A leucine juts from a helix of the target, a rhodanese domain-containing protein from Nocardioides, and the first and third binding loops (CDR1 and CDR3) of a nanobody meet over it. All structures and binding effects described here are computed rather than measured, and may be mistaken.

Target sequence: MSLEDRRDAAPARRVTADDVTDAVLCGSWVIDLRDRQRYAEAHVPGTVNVEWSADFATYVGWLVPWHDDIVLLSDSPDLLEPALRDLARIGIDGVGTHVLSPEPPPASYRRVEWADYLAADPAHRRVLVDVRDADEHERAHLPGAIHVPLHDVERIGPTLPSGELWVHCRSGRTAAVAASLFQRLGRAVVHIDDRWDRVADRAVPHGSRAA

Starting nanobody, numbered sequentially along its chain: EVQLVESGGGVVQPGGSLRLSCAASGFTIRRAPMYWYRQAAGIERELIAEITRRGSIHYVDSVKGRFTISRDNSENTMYLQMNSLRAEDTGLYYCARVHPLKLPSSSGNPLDNLYWGQGTLVTVSS

Modelled complex:
Amino acid sequence: MSLEDRRDAAPARRVTADDVTDAVLCGSWVIDLRDRQRYAEAHVPGTVNVEWSADFATYVGWLVPWHDDIVLLSDSPDLLEPALRDLARIGIDGVGTHVLSPEPPPASYRRVEWADYLAADPAHRRVLVDVRDADEHERAHLPGAIHVPLHDVERIGPTLPSGELWVHCRSGRTAAVAASLFQRLGRAVVHIDDRWDRVADRAVPHGSRAA
Amino acid sequence: EVQLVESGGGVVQPGGSLRLSCAASGFTIRRAPMYWYRQAAGIERELIAEITRRGSIHYVDSVKGRFTISRDNSENTMYLQMNSLRAEDTGLYYCARVHPLKLPSSSGNPLDNLYWGQGTLVTVSS
Repeated sequence: MSLEDRRDAAPARRVTADDVTDAVLCGSWVIDLRDRQRYAEAHVPGTVNVEWSADFATYVGWLVPWHDDIVLLSDSPDLLEPALRDLARIGIDGVGTHVLSPEPPPASYRRVEWADYLAADPAHRRVLVDVRDADEHERAHLPGAIHVPLHDVERIGPTLPSGELWVHCRSGRTAAVAASLFQRLGRAVVHIDDRWDRVADRAVPHGSRAA
Repeated sequence: EVQLVESGGGVVQPGGSLRLSCAASGFTIRRAPMYWYRQAAGIERELIAEITRRGSIHYVDSVKGRFTISRDNSENTMYLQMNSLRAEDTGLYYCARVHPLKLPSSSGNPLDNLYWGQGTLVTVSS
């Protein structure tokens, strides 16, 4: 392989906690790689949770516009290298990195299961949000659920009714990403981290012909 | 220190035009979701226009085709061009964004989590 066949990628750079704050203020994507349970318990305001997994780069490529700046957060440097490698494979380079201090960051939201949703007092204002694809929502969804596919969160989020957003998907994984995006938009959120099949028997088809 | 300062309000006749400005400091408006709200007397603030992180623009039906939102990243300023003004457009106009470093209120009211300017008054009257 000749040297001309290699493209030079901009190197990753370590950034400080103050740089993370500046990145949030300047509209950079600050993405926390920690698992969704740790993120829900304590995180930096204005960040987005995309937990490290085989799907990590797929989510980032879907969420982040080409050429937008990215800073990755982790509680351990061990996750940063594989995350950077996966981003490089999809053409994302020049990424900032920061290892969180042991002091827990100040933001949080509840992470619950379907049983908690079903037991919740109906007198409390809540808004059920389904972030699955349109086909999944059209096929079956819970009564009153509002459909907001992940890619529409920023457009639709500000117009959703008042109340706490209870965010669900098929498995809970995409809903973690969405919950962090809704919170970044200033909404109070609850992450339903549970499988759709636990409540599928309560669903109704939307827009289907009378069956 | 995050600040938003609206200007450009005034008194106009129906059919007239105004251009509102929202000067931002303490954050960069590039890739920041920004909103215009208005408030008529005795009514809650209503969203009228949005520019998203990606630069997509959305309007409520009552202003669509008459109002144009834009931003100038070099001046860190957002604008609202208002044409074909009507009496029902009278009110206080606010620019807003989610405060990027503030924790959201537990109330569930999204207006509680927005950071606002002081507002600029638009009066449309004969």

That leucine is the target's L25. In the binder's CDR3, L101 rests against it and against target T21 and V24. What follows from substituting L to E at position 101?

By the model, this variant is far less likely to bind than the start. No reliable pose emerges, so the glutamate's contacts are unknown. Pressing a charge against a largely nonpolar patch probably strips away its water without supplying a partner.

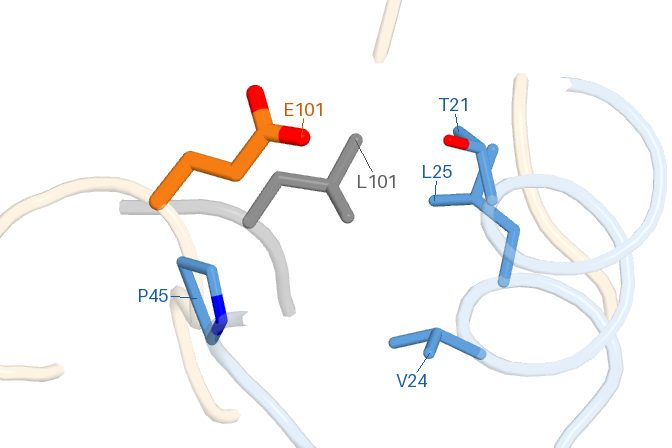
L to E at position 101, laid onto the starting pose, with the old side chain gray, the new one orange, and target T21, V24, L25 and P45 blue. The close-ups each come from a single predicted structure, whose polar contacts are dashed; the text goes by what most predictions agree on, which may be fewer bonds.

In CDR1, T28 touches target C26 and shares a backbone hydrogen bond with target L25. What if T to S at position 28 accompanies L to D at position 101?

The modelled interface deteriorates sharply from the start, again with no dependable pose. Aspartate plausibly suffers as glutamate does, though its effect cannot be separated from the serine's.

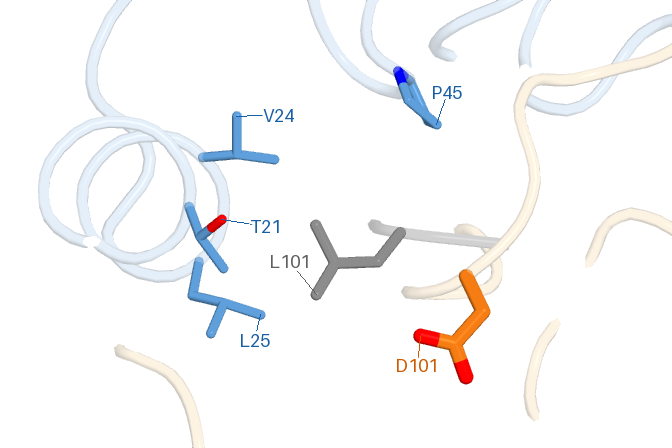
L to D at position 101, laid onto the starting pose beside target T21, V24, L25 and P45.

Further along CDR3, P104 lies against target Q183. How does P to H at position 104 fare?

It is less likely to bind than the start, by the model. Histidine finds no lasting contact, and binder R53 stops packing against target E154. Proline's ring restricts the backbone and may hold this loop in a useful shape.

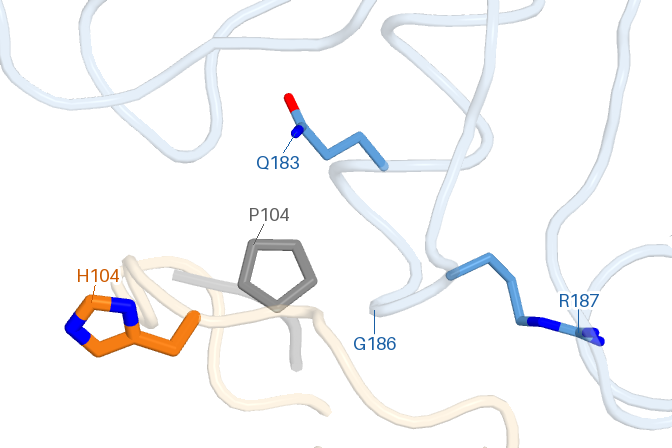
P to H at position 104, with target Q183, G186 and R187.

Another CDR3 proline, P100, sits on target L25. What does P to V at position 100 do?

The modelled interface holds about level, and the start remains the current lead. Valine touches target V24 and L25, so another compact nonpolar side chain seems an adequate stand-in.

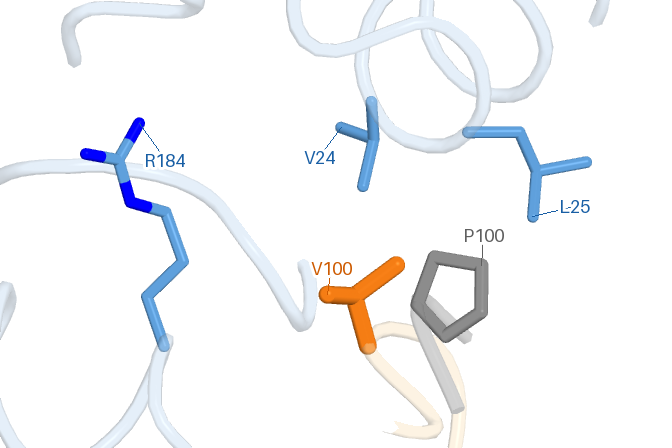
P to V at position 100, with target V24, L25 and R184.

Late in CDR3, P110 contacts target S162 and R187. What comes of P to I at position 110?

The modelled interface improves, and this variant becomes the current lead. Isoleucine settles against target P158 instead, while binder G108 loses a backbone hydrogen bond to target G163. Nonpolar contact with the target's proline ring may outweigh that loss.

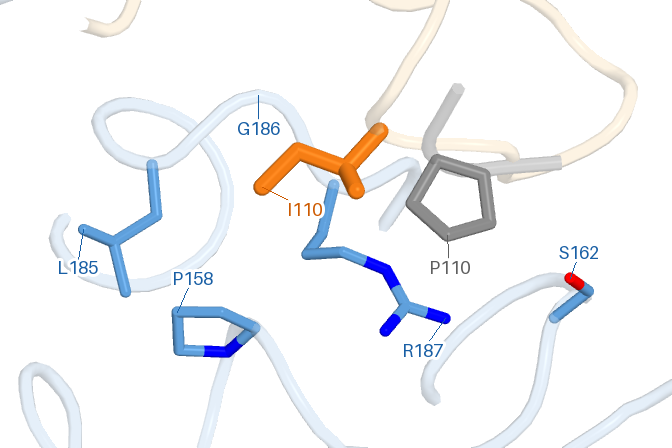
P to I at position 110, with target P158, S162 and R187.

A32, in CDR1, has no consistent contact with the target. Does A to F at position 32 matter?

It does: the variant is more likely to bind, by the model, and takes over as the current lead. The ring covers target C26 and G27, probably filling space that alanine cannot reach. Elsewhere, binder L47, E50 and H58 gain contacts with target P158, R155 and T159 respectively, although binder R53 and R97 lose hydrogen bonds to the target's backbone.

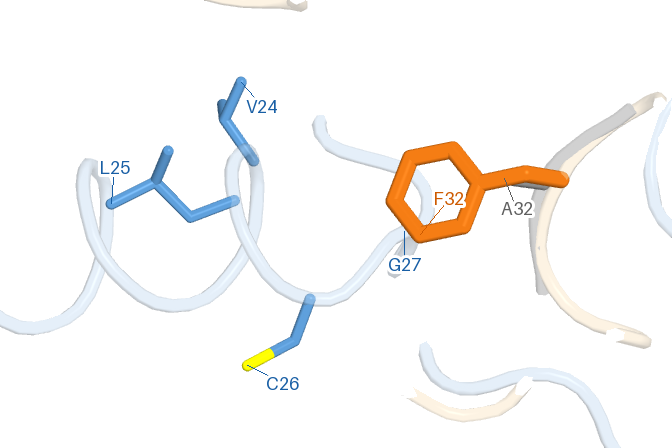
A to F at position 32, with target V24, L25, C26 and G27.

In CDR2, R53 lies against target W29 and holds target E154 through a salt bridge and a backbone hydrogen bond, close to the like charge of target R184. In CDR3, G108 again shows its intermittent bond to target G163. What happens with R to Y at position 53 plus G to S at position 108?

The modelled interface deteriorates greatly. Tyrosine keeps touching target W29 and E154 and reaches target L63 and P65, but cannot form the salt bridge. Serine makes no stable contact, and the contacts just gained by binder L47, E50 and H58 vanish. Losing either arginine's charge or glycine's flexibility could be responsible.

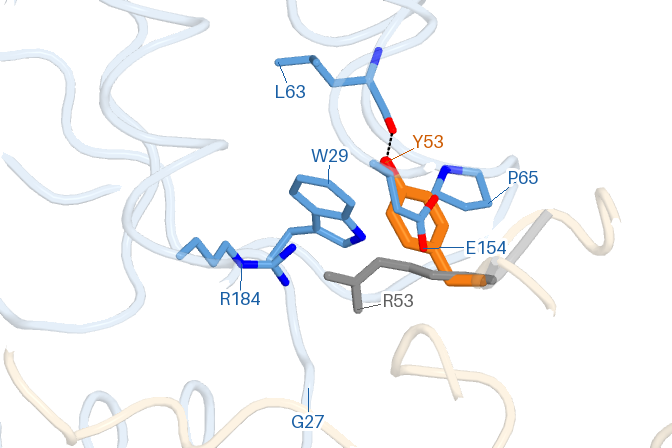
R to Y at position 53, with target W29, L63, P65, E154 and R184.

R31 of CDR1 touches target G27, hydrogen-bonds to target S28 and forms a salt bridge with target D69. How does R to K at position 31 compare?

By the model, it is about as likely to bind, and the current lead stands. Lysine retains only the contact with target G27, which suggests that the polar links add little, perhaps because water competes for them.

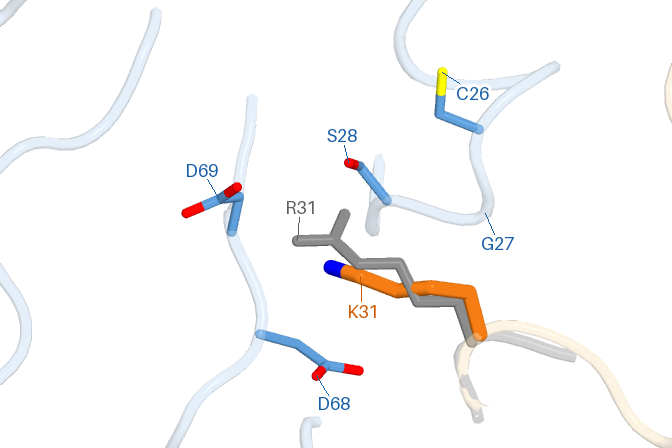
R to K at position 31, with target G27, S28, D68 and D69.

In CDR3, R97 only grazes target L25, while P104 now nestles among target Q183, G186, R187 and A188. What is the effect of R to Y at position 97 with P to M at position 104?

Binding becomes much less likely, by the model. Tyrosine has no persistent partner, and methionine lies by target P45 and P106 instead. Despite some new contacts nearby, binder P100 loses its backbone bond to target G46, and binder L101 leaves target V24. The loop appears to shift, though neither substitution can be blamed alone.

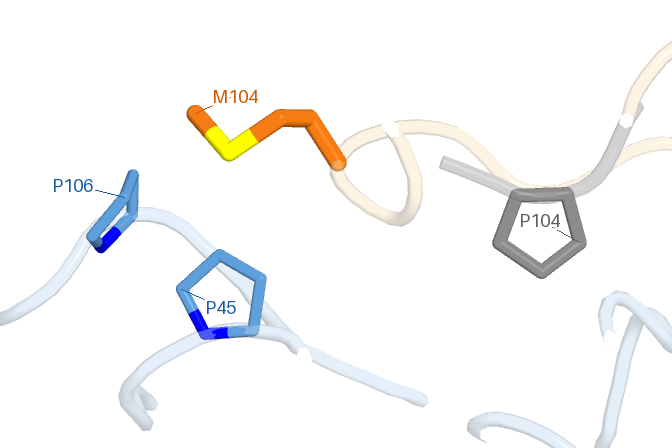
P to M at position 104, with the old binder laid onto the new pose near target P45 and P106.

S56 of CDR2 just brushes target R155, while binder R53 engages target W29 and E154. Where does R to G at position 53, combined with S to R at position 56, leave the design?

The modelled interface deteriorates. Glycine scarcely reaches target E154, and the new arginine pairs with target D152 but sits near the positive target R155. The relocated charge apparently does not replace what arginine supplies at position 53.

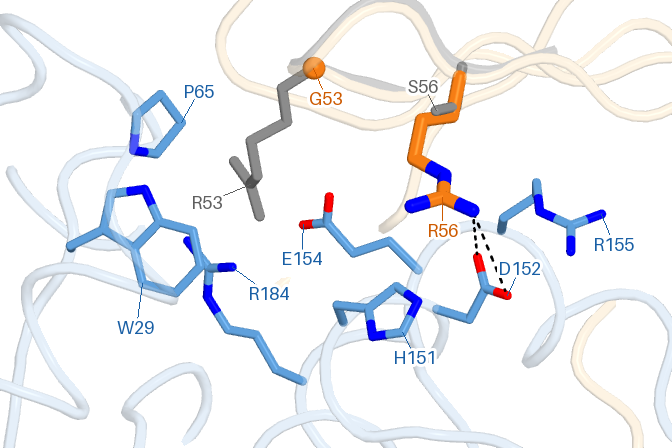
R to G at position 53 and S to R at position 56, with target W29, D152, E154 and R155.

Binder P100 and L101 both cover target V24 and L25, and the proline's backbone bonds to target G46. What about P to Y at position 100 together with L to E at position 101?

This variant is less likely to bind than the current lead, by the model. Tyrosine preserves the backbone bond but turns to target R184, and glutamate touches only target L25. Binder R53 gains a salt bridge with target D68, yet poorer coverage of the nonpolar patch probably matters more.

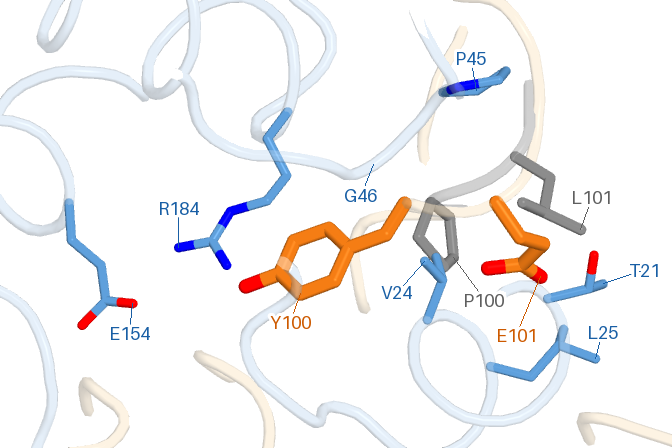
P to Y at position 100 and L to E at position 101, with target V24, L25, G46 and R184.

H58 of CDR2 meets target T159, and I110 of CDR3 now touches target P158 and R187. What results from H to Y at position 58 and I to M at position 110?

The modelled interface improves, and both substitutions pass into the current lead. Each new residue keeps its predecessor's partners, and binder G108 loses its bond to target G163, so the contacts do not explain the gain. A broader ring or a more flexible chain might simply fit more closely.

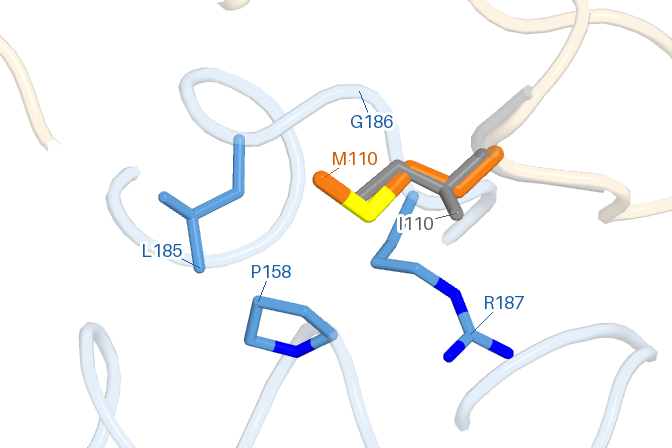
I to M at position 110, with target P158, L185, G186 and R187.

V98, early in CDR3, leans on target L185. How does the design respond to V to F at position 98?

It becomes less likely to bind, by the model, even though phenylalanine touches both target R184 and L185. The contacts offer no clear cause; the ring may be too bulky here.

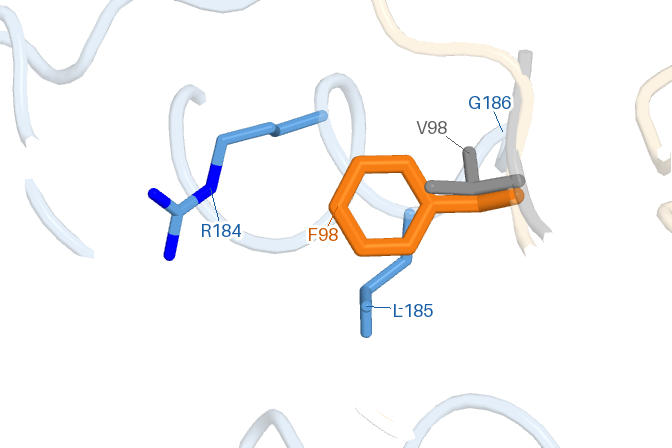
V to F at position 98, with target R184, L185 and G186.

Binder R31 still engages target G27, S28 and D69. What if its charge is removed, through R to Q at position 31?

The modelled interface is about as good as before, and the current lead keeps arginine. Glutamine, like lysine, touches only target G27, so a positive charge seems dispensable here.

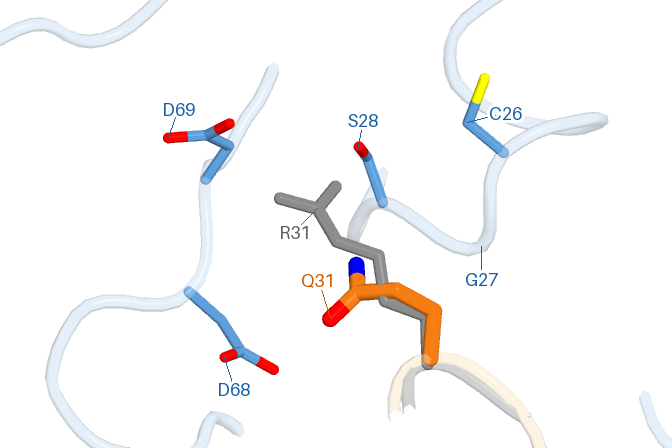
R to Q at position 31, with target G27, S28, D68 and D69.

With binder P104 still seated against target Q183 and G186 through A188, what does P to F at position 104 bring?

The modelled interface deteriorates. Phenylalanine moves to target P45 and P106 and forms a backbone bond with target S108. As in the methionine variant, CDR3 loses contacts with target G46 and V24. Every replacement tried leaves proline's seat, supporting the idea that its compact, rigid ring positions the loop.

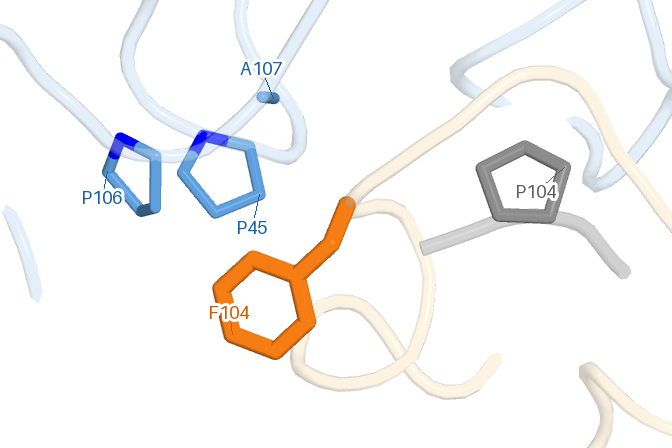
P to F at position 104, with the old binder laid onto the new pose near target P45, P106 and A107.

In CDR1, R30 forms a salt bridge with target D68, and Y35 rests on target P158. How do R to H at position 30 and Y to W at position 35 fare together?

By the model, the variant is less likely to bind and is set aside. Histidine holds no steady contact, while tryptophan stays on target P158. The cost could come from the missing salt bridge, the larger ring or both.

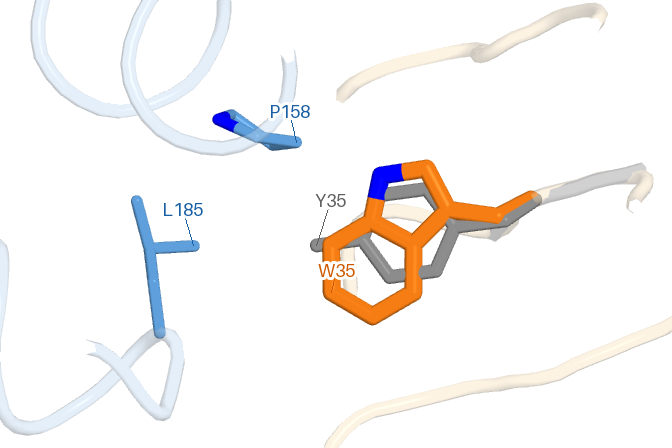
Y to W at position 35, with target P158 and L185.

The best design overall carries A to F at position 32, H to Y at position 58 and P to M at position 110. Its interface is confidently predicted, and by the model it is far more likely to bind than the start.

Final sequence: EVQLVESGGGVVQPGGSLRLSCAASGFTIRRFPMYWYRQAAGIERELIAEITRRGSIYYVDSVKGRFTISRDNSENTMYLQMNSLRAEDTGLYYCARVHPLKLPSSSGNMLDNLYWGQGTLVTVSS

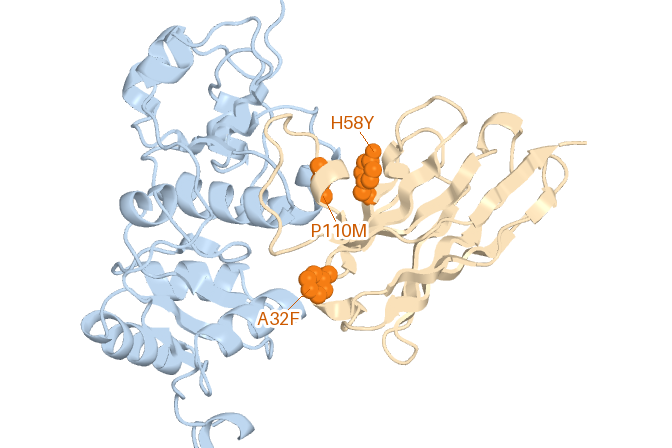
The final complex, with the target pale blue, the binder pale orange and the side chains that differ from the start as orange spheres.

For this target, the predictions favor covering two largely nonpolar areas. Target V24 through G27 suits a binder with phenylalanine at 32, proline or valine at 100 and leucine at 101. Target P158 and T159 suit tyrosines at binder positions 35 and 58, with methionine or isoleucine at 110. Around these areas, the predictions favor proline at 104, a small valine at 98, and arginines at 53 and perhaps 30 facing target E154 and D68, although the evidence for both arginines comes from paired substitutions. Position 31 tolerates other long polar residues. The changes to avoid, by the model, are an acid at 101, a bulky ring at 98 and a large side chain in place of proline at 104.